# Mutating a nanobody against a Natranaeroarchaeum DUF7344 protein

The target was the DUF7344 domain-containing protein from Natranaeroarchaeum: MGTHGRPASTERRSLTSGSGKRTSEIIRLLAPRRRQRLVAILEKRPATIDRHVVARTLVTEESDTNVPGSAAVQRVEIDLHHNHLPALDEAGVVQYDPERGTVQLRDTSQVKRVLAMVDRQRGYSSGL

The starting nanobody, numbered sequentially along its chain, was: EVQLVESGGGLVQAGGSLRLSCVASGITISNHVMAWYRQPPGNERDWVATIYPDGTHYADSVKGRFTVSRDNAKNTLYLQMNSLEPEDTATYYCWDDNNKIWGQGTLVTVSS

All structures and binding effects described here were computed, and none was measured.

1. Predicted affinity following Asp97Arg and Lys100Asp, both in the binder's CDR3, turned out far lower. Asp97 had formed a salt bridge with target Arg45, while Lys100 lay against target Lys44. The variant could not be placed reliably on the target, plausibly because an arginine now faced an arginine.

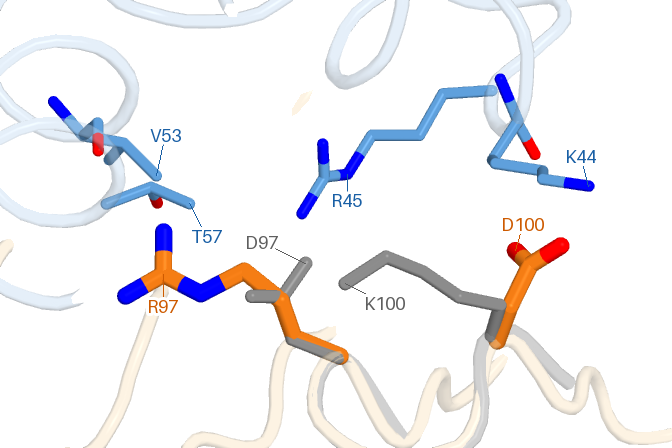
Asp97Arg and Lys100Asp overlaid on the earlier pose near target Lys44 and Arg45, with old side chains gray, new ones orange and target residues blue. Dashes in these pictures mark polar contacts in a single prediction; the discussion ignores those that don't recur across predictions.

2. Tyr52Arg with Asp97Leu probably impaired binding severely. Binder Tyr52, in CDR2, had rested against target Arg56. The pair put a positive charge there and removed the acid facing target Arg45. Either could explain why no convincing complex emerged.

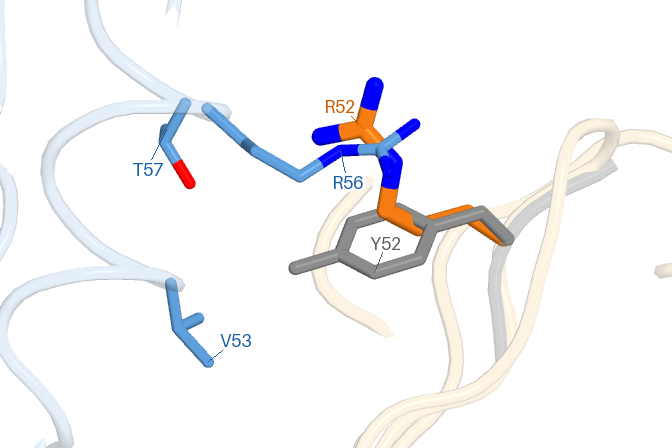
Tyr52Arg overlaid on the earlier pose, with target Val53, Arg56 and Thr57.

3. The His57Asp, Lys100Pro form of the binder was predicted to grip the target far less tightly. Binder His57 had touched target His52, and Lys100 target Lys44, but the variant's placement was uncertain. The aspartate may have been repelled by nearby target Asp50, or proline may have distorted CDR3.

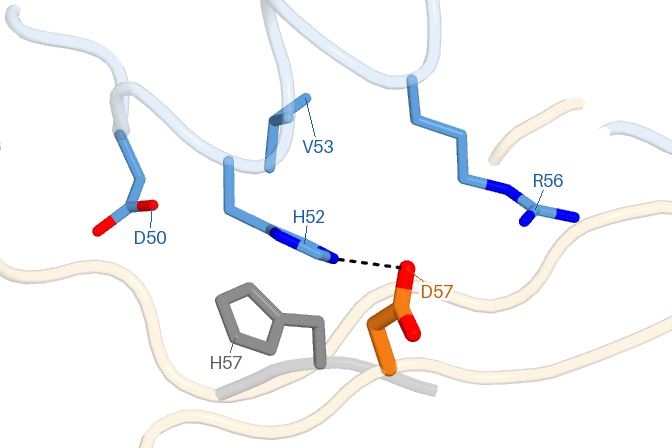
His57Asp with target Asp50, His52, Val53 and Arg56.

4. Modeling suggested that, upon Thr50Val and Tyr52Gln, the binder lost much of its affinity. Binder Thr50 had only grazed target Val53, whereas the Tyr52 ring lay on target Arg56. With no dependable structure, the loss of the hydroxyl could not be separated from the loss of the ring.

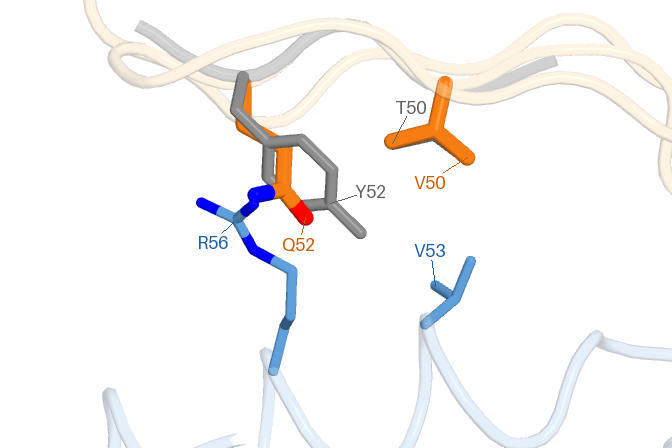
Tyr52Gln and Thr50Val overlaid on the earlier pose, with target Val53 and Arg56.

5. The binder received one mutation, Tyr52Trp, and the predicted outcome was an improvement. The indole kept the contact with target Arg56 and also reached Val53, suggesting that a broad aromatic face suited this patch. Binder Asn31 and Val33 picked up target Asn66, and binder Tyr37 met target Arg45. Binder Asp46 lost its salt bridge to target Arg100, and binder Trp102 left target Pro46. This variant became the current lead.

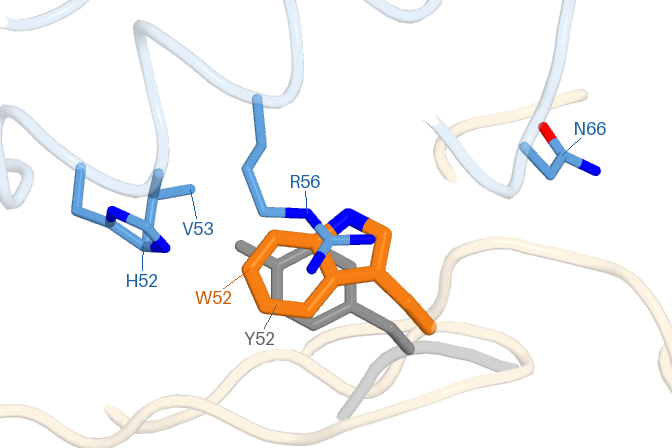
Tyr52Trp with target His52, Val53, Arg56 and Asn66.

6. Benchmarked against the current lead, the Thr50Val variant ranked far lower for predicted binding. Valine sat more fully against target Val53 than threonine had, but binder Asn31 and Val33 let go of target Asn66, and the framework contacts largely reverted to their starting arrangement. These exchanges did not readily explain so large a drop, although the threonine hydroxyl may have mattered.

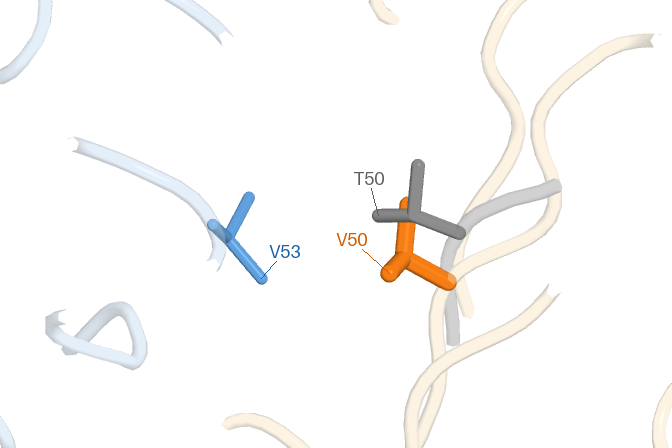
Thr50Val with target Val53.

7. Computed affinity following Asn31Glu and Asn98Val turned out lower. Both binder asparagines had hydrogen-bonded to target Asn66, Asn31 through the backbone, and neither replacement held a lasting contact. The binder shifted and also lost packing against target Arg45, Ile49 and Asn66, so the hydrogen bonds may have helped hold that orientation.

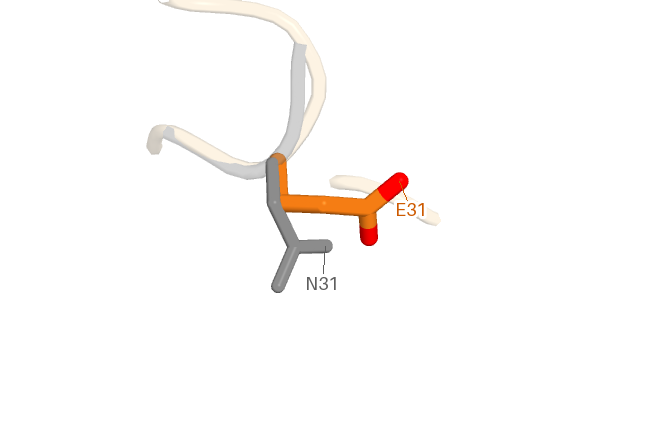
Asn31Glu with the old binder overlaid on the new pose, and no target residue near enough to draw.

8. Trp52Asn with Asp97Phe probably weakened binding greatly. The pair removed both the ring lying on target Val53 and Arg56 and the carboxylate paired with target Arg45. No trustworthy binding mode was found, and either loss could have been responsible.

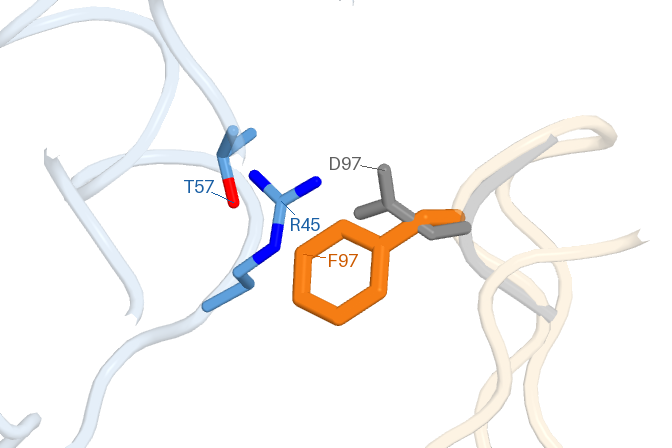
Asp97Phe overlaid on the earlier pose, with target Arg45 and Thr57.

9. The Asp54Glu, Asn99Arg form was predicted to grip the target more tightly. Binder Glu54 kept the salt bridge to target Arg56 but gave up the contact with Val67, while binder residue 99 had no consistent partner before or after. The binder shifted, releasing CDR1 from target Asn66 and engaging the framework: Tyr37 hydrogen-bonded to the backbone of target Thr48, Asp46 regained target Arg100, and Trp47 met target Thr102. Glutamate's extra reach may have allowed this seating, though neither mutation was tested alone. Both were carried into the current lead.

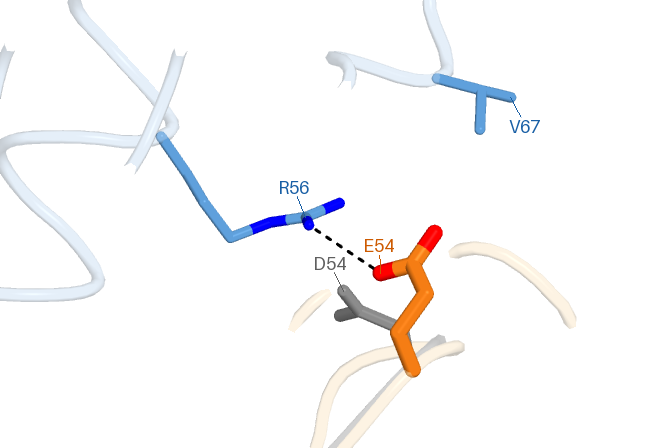
Asp54Glu with target Arg56 and Val67, the old binder overlaid on the new pose.

10. Modeling suggested that, upon Thr50Glu, the binder lost affinity. In the current lead, Thr50 hydrogen-bonded to target Asp50. Glutamate instead bonded to target His52 and paired with Arg56, with the binder in a different orientation. An acid was presumably unwelcome beside target Asp50, and the new bonds apparently did not make up for the rearrangement.

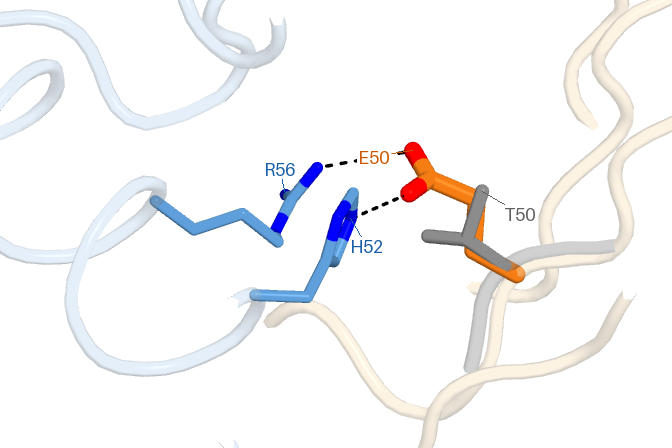
Thr50Glu with target His52 and Arg56, the old binder overlaid on the new pose.

11. The binder received Trp52Phe and Glu54Asp, and the predicted outcome was a decline. Phenylalanine kept tryptophan's contacts with target His52 and Arg56 and added Val53, and the shorter acid still paired with target Arg56. The contacts therefore offered no clear explanation.

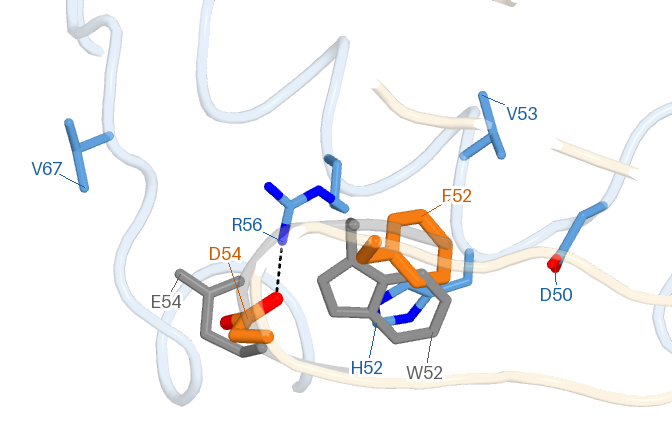
Trp52Phe and Glu54Asp with target Asp50, His52, Val53, Arg56 and Val67.

12. Against the current lead, the Val33Asn, Trp52Asp variant ranked far lower for predicted binding. Binder Val33 had brushed target Val53 and Arg56, and Trp52 had covered target His52 and Arg56. Small polar replacements likely stripped this patch of its nonpolar cover, though the complex was too uncertain to inspect.

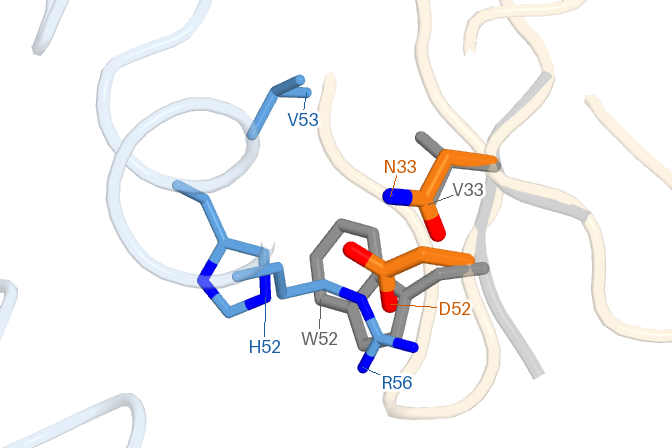
Trp52Asp and Val33Asn overlaid on the earlier pose, with target His52, Val53 and Arg56.

13. Predicted affinity following Val33Pro and His57Tyr turned out much lower. Binder His57 had nestled against target Asp50 and hydrogen-bonded to it. The variant found no well-defined position, perhaps because tyrosine was too long to keep that bond or because proline disturbed the CDR1 backbone.

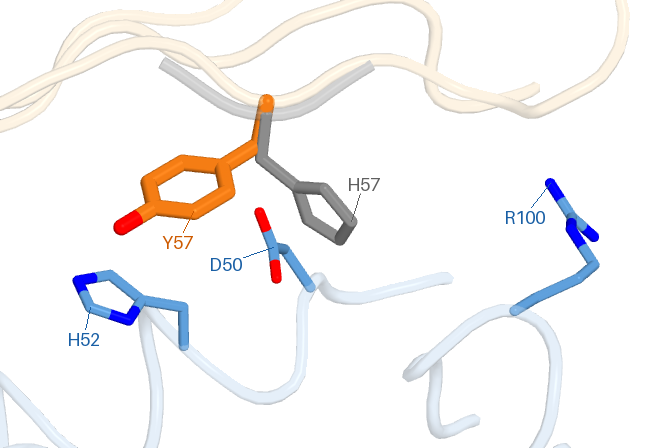
His57Tyr overlaid on the earlier pose, with target Asp50, His52 and Arg100.

14. Trp52Phe with Asp97Ser probably impaired binding badly. Binder position 52 still offered a ring to target His52 and Arg56, but serine could not replace the salt bridge to target Arg45, and no credible complex resulted. Since Phe52 had kept its contacts in variant 11, the loss of Asp97 was the likelier cause.

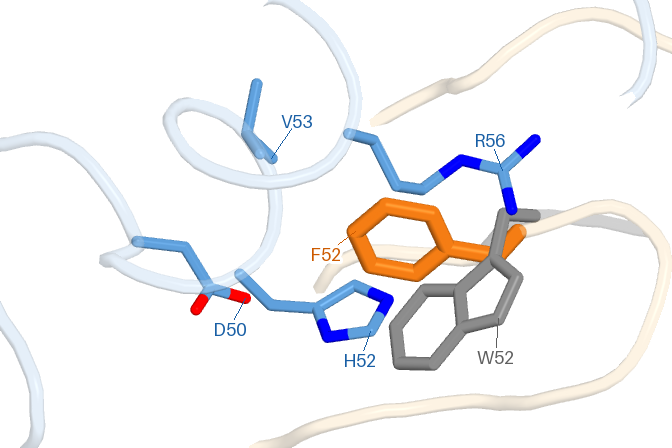
Trp52Phe overlaid on the earlier pose, with target Asp50, His52, Val53 and Arg56.

15. The Trp52Asn, Lys100Glu form was expected to hold the target far less tightly. Binder Lys100 had lain along target Lys44 and Arg45, where an acid would seem complementary, yet the variant could not be positioned with any certainty. Losing the ring against target His52 and Arg56 may have outweighed any benefit.

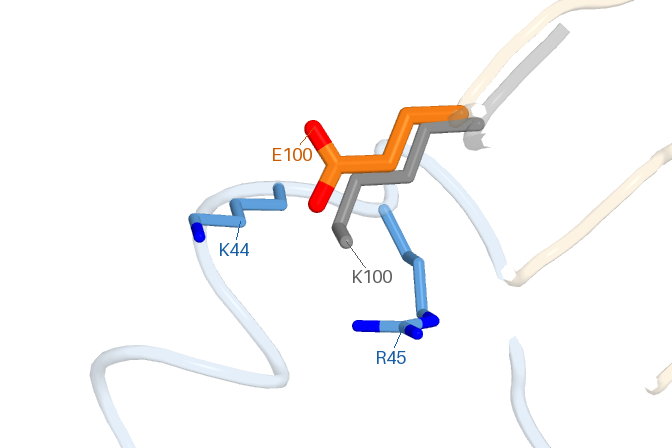
Lys100Glu with target Lys44 and Arg45.

16. Modeling suggested that, upon Trp52Phe and Lys100Leu, the binder gained affinity. Leucine kept lysine's packing against target Lys44 and Arg45 without bringing a positive charge close to Arg45. Binder Phe52 touched target Val53 as well as His52 and Arg56, and binder His57 gained target His52. Relief of charge repulsion was a plausible reason, although neither mutation was isolated. This variant became the current lead.

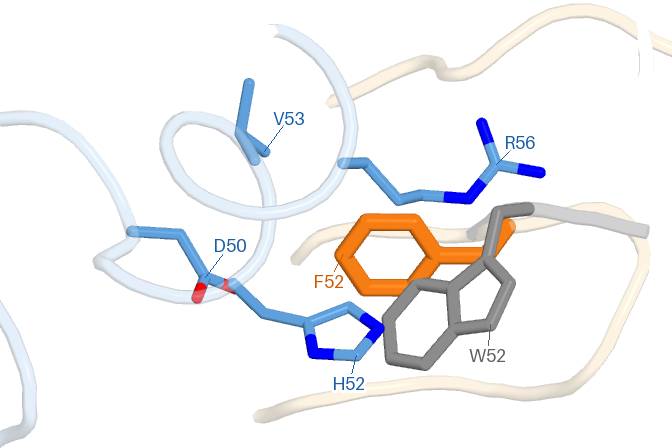
Trp52Phe with target Asp50, His52, Val53 and Arg56.

17. The binder received Phe52Asp and Leu100Gln, and the predicted outcome was a steep decline. Asp52 hydrogen-bonded to target His52 and formed a salt bridge with Arg56, but no longer touched Val53. Binder Glu54 lost its own bridge to that arginine, suggesting that the acids competed, and binder His57 parted from target Asp50. Gln100 only skimmed target Lys44 and Arg45, where leucine had packed.

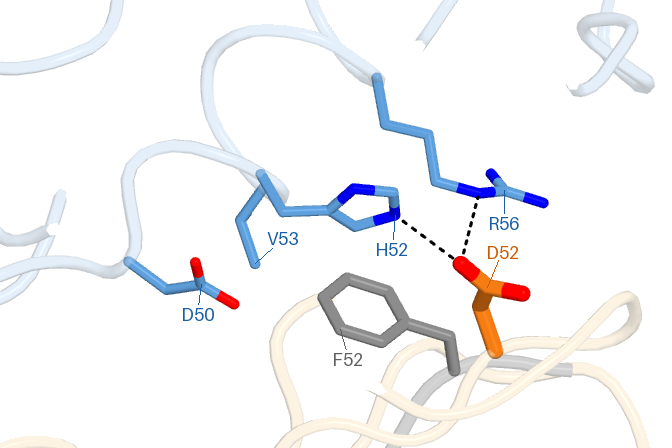
Phe52Asp with target Asp50, His52, Val53 and Arg56.

18. Compared with the current lead, the Val33Ile, His57Tyr variant ranked far lower for predicted binding. Isoleucine did not keep valine's contact with target Arg56, and tyrosine stayed on target His52 but lost Asp50. Binder Asp46 and Leu100 also lost their interactions with target Arg100 and Lys44, respectively, as though the added bulk had unsettled the wider interface.

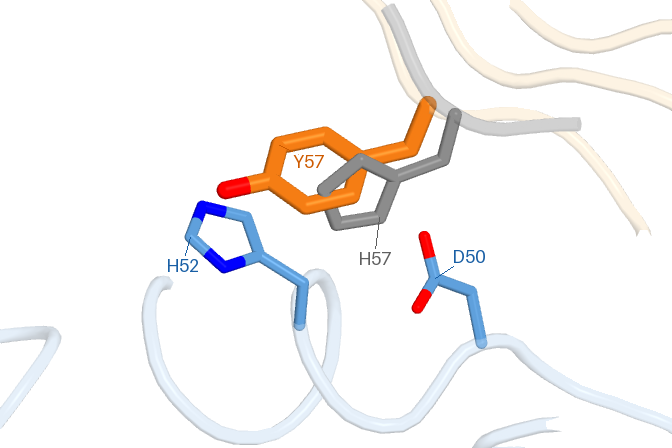
His57Tyr with target Asp50 and His52.

The best design was variant 16, which carried Tyr52Phe, Asp54Glu, Asn99Arg and Lys100Leu relative to the start. It ranked far above the starting nanobody for predicted binding, and its interface was modeled with confidence.

Its sequence was: EVQLVESGGGLVQAGGSLRLSCVASGITISNHVMAWYRQPPGNERDWVATIFPEGTHYADSVKGRFTVSRDNAKNTLYLQMNSLEPEDTATYYCWDDNRLIWGQGTLVTVSS

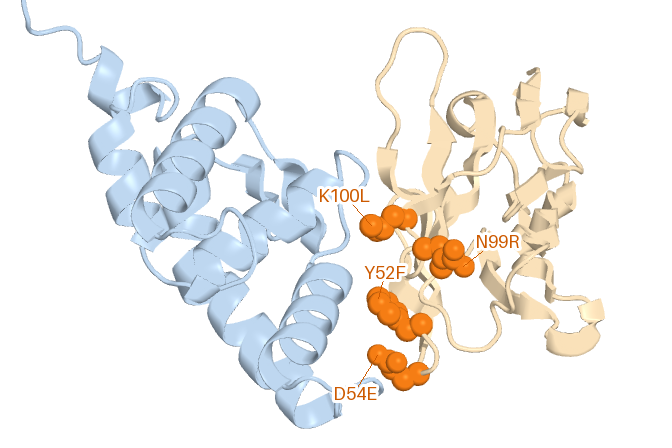
The final complex, with the target pale blue, the binder pale orange and the side chains that differ from the start as orange spheres.

At the target's His52, Val53 and Arg56 patch, the predictions favored an aromatic ring at binder position 52, tryptophan or phenylalanine, with a glutamate at 54 to pair with the arginine and Val33 alongside. Facing target Asp50, they favored the hydrogen-bonding side chains of binder Thr50 and His57. At target Lys44 and Arg45, they favored binder Asp97 for the salt bridge and a nonpolar leucine at 100. Binder Tyr37, Trp95 and Trp102 gathered around target Pro46, binder Trp47 lay on target Asp50 and Thr102, and binder Asp46 paired with target Arg100, though none of these positions was varied.

The predictions argued against polar or charged replacements for the ring at binder position 52, valine or glutamate at 50, and giving up Val33, His57 or Asp97. Apart from position 50, those warnings rested on paired mutations. New salt bridges did not rescue variants that disturbed the hydrogen bonding to target Asp50.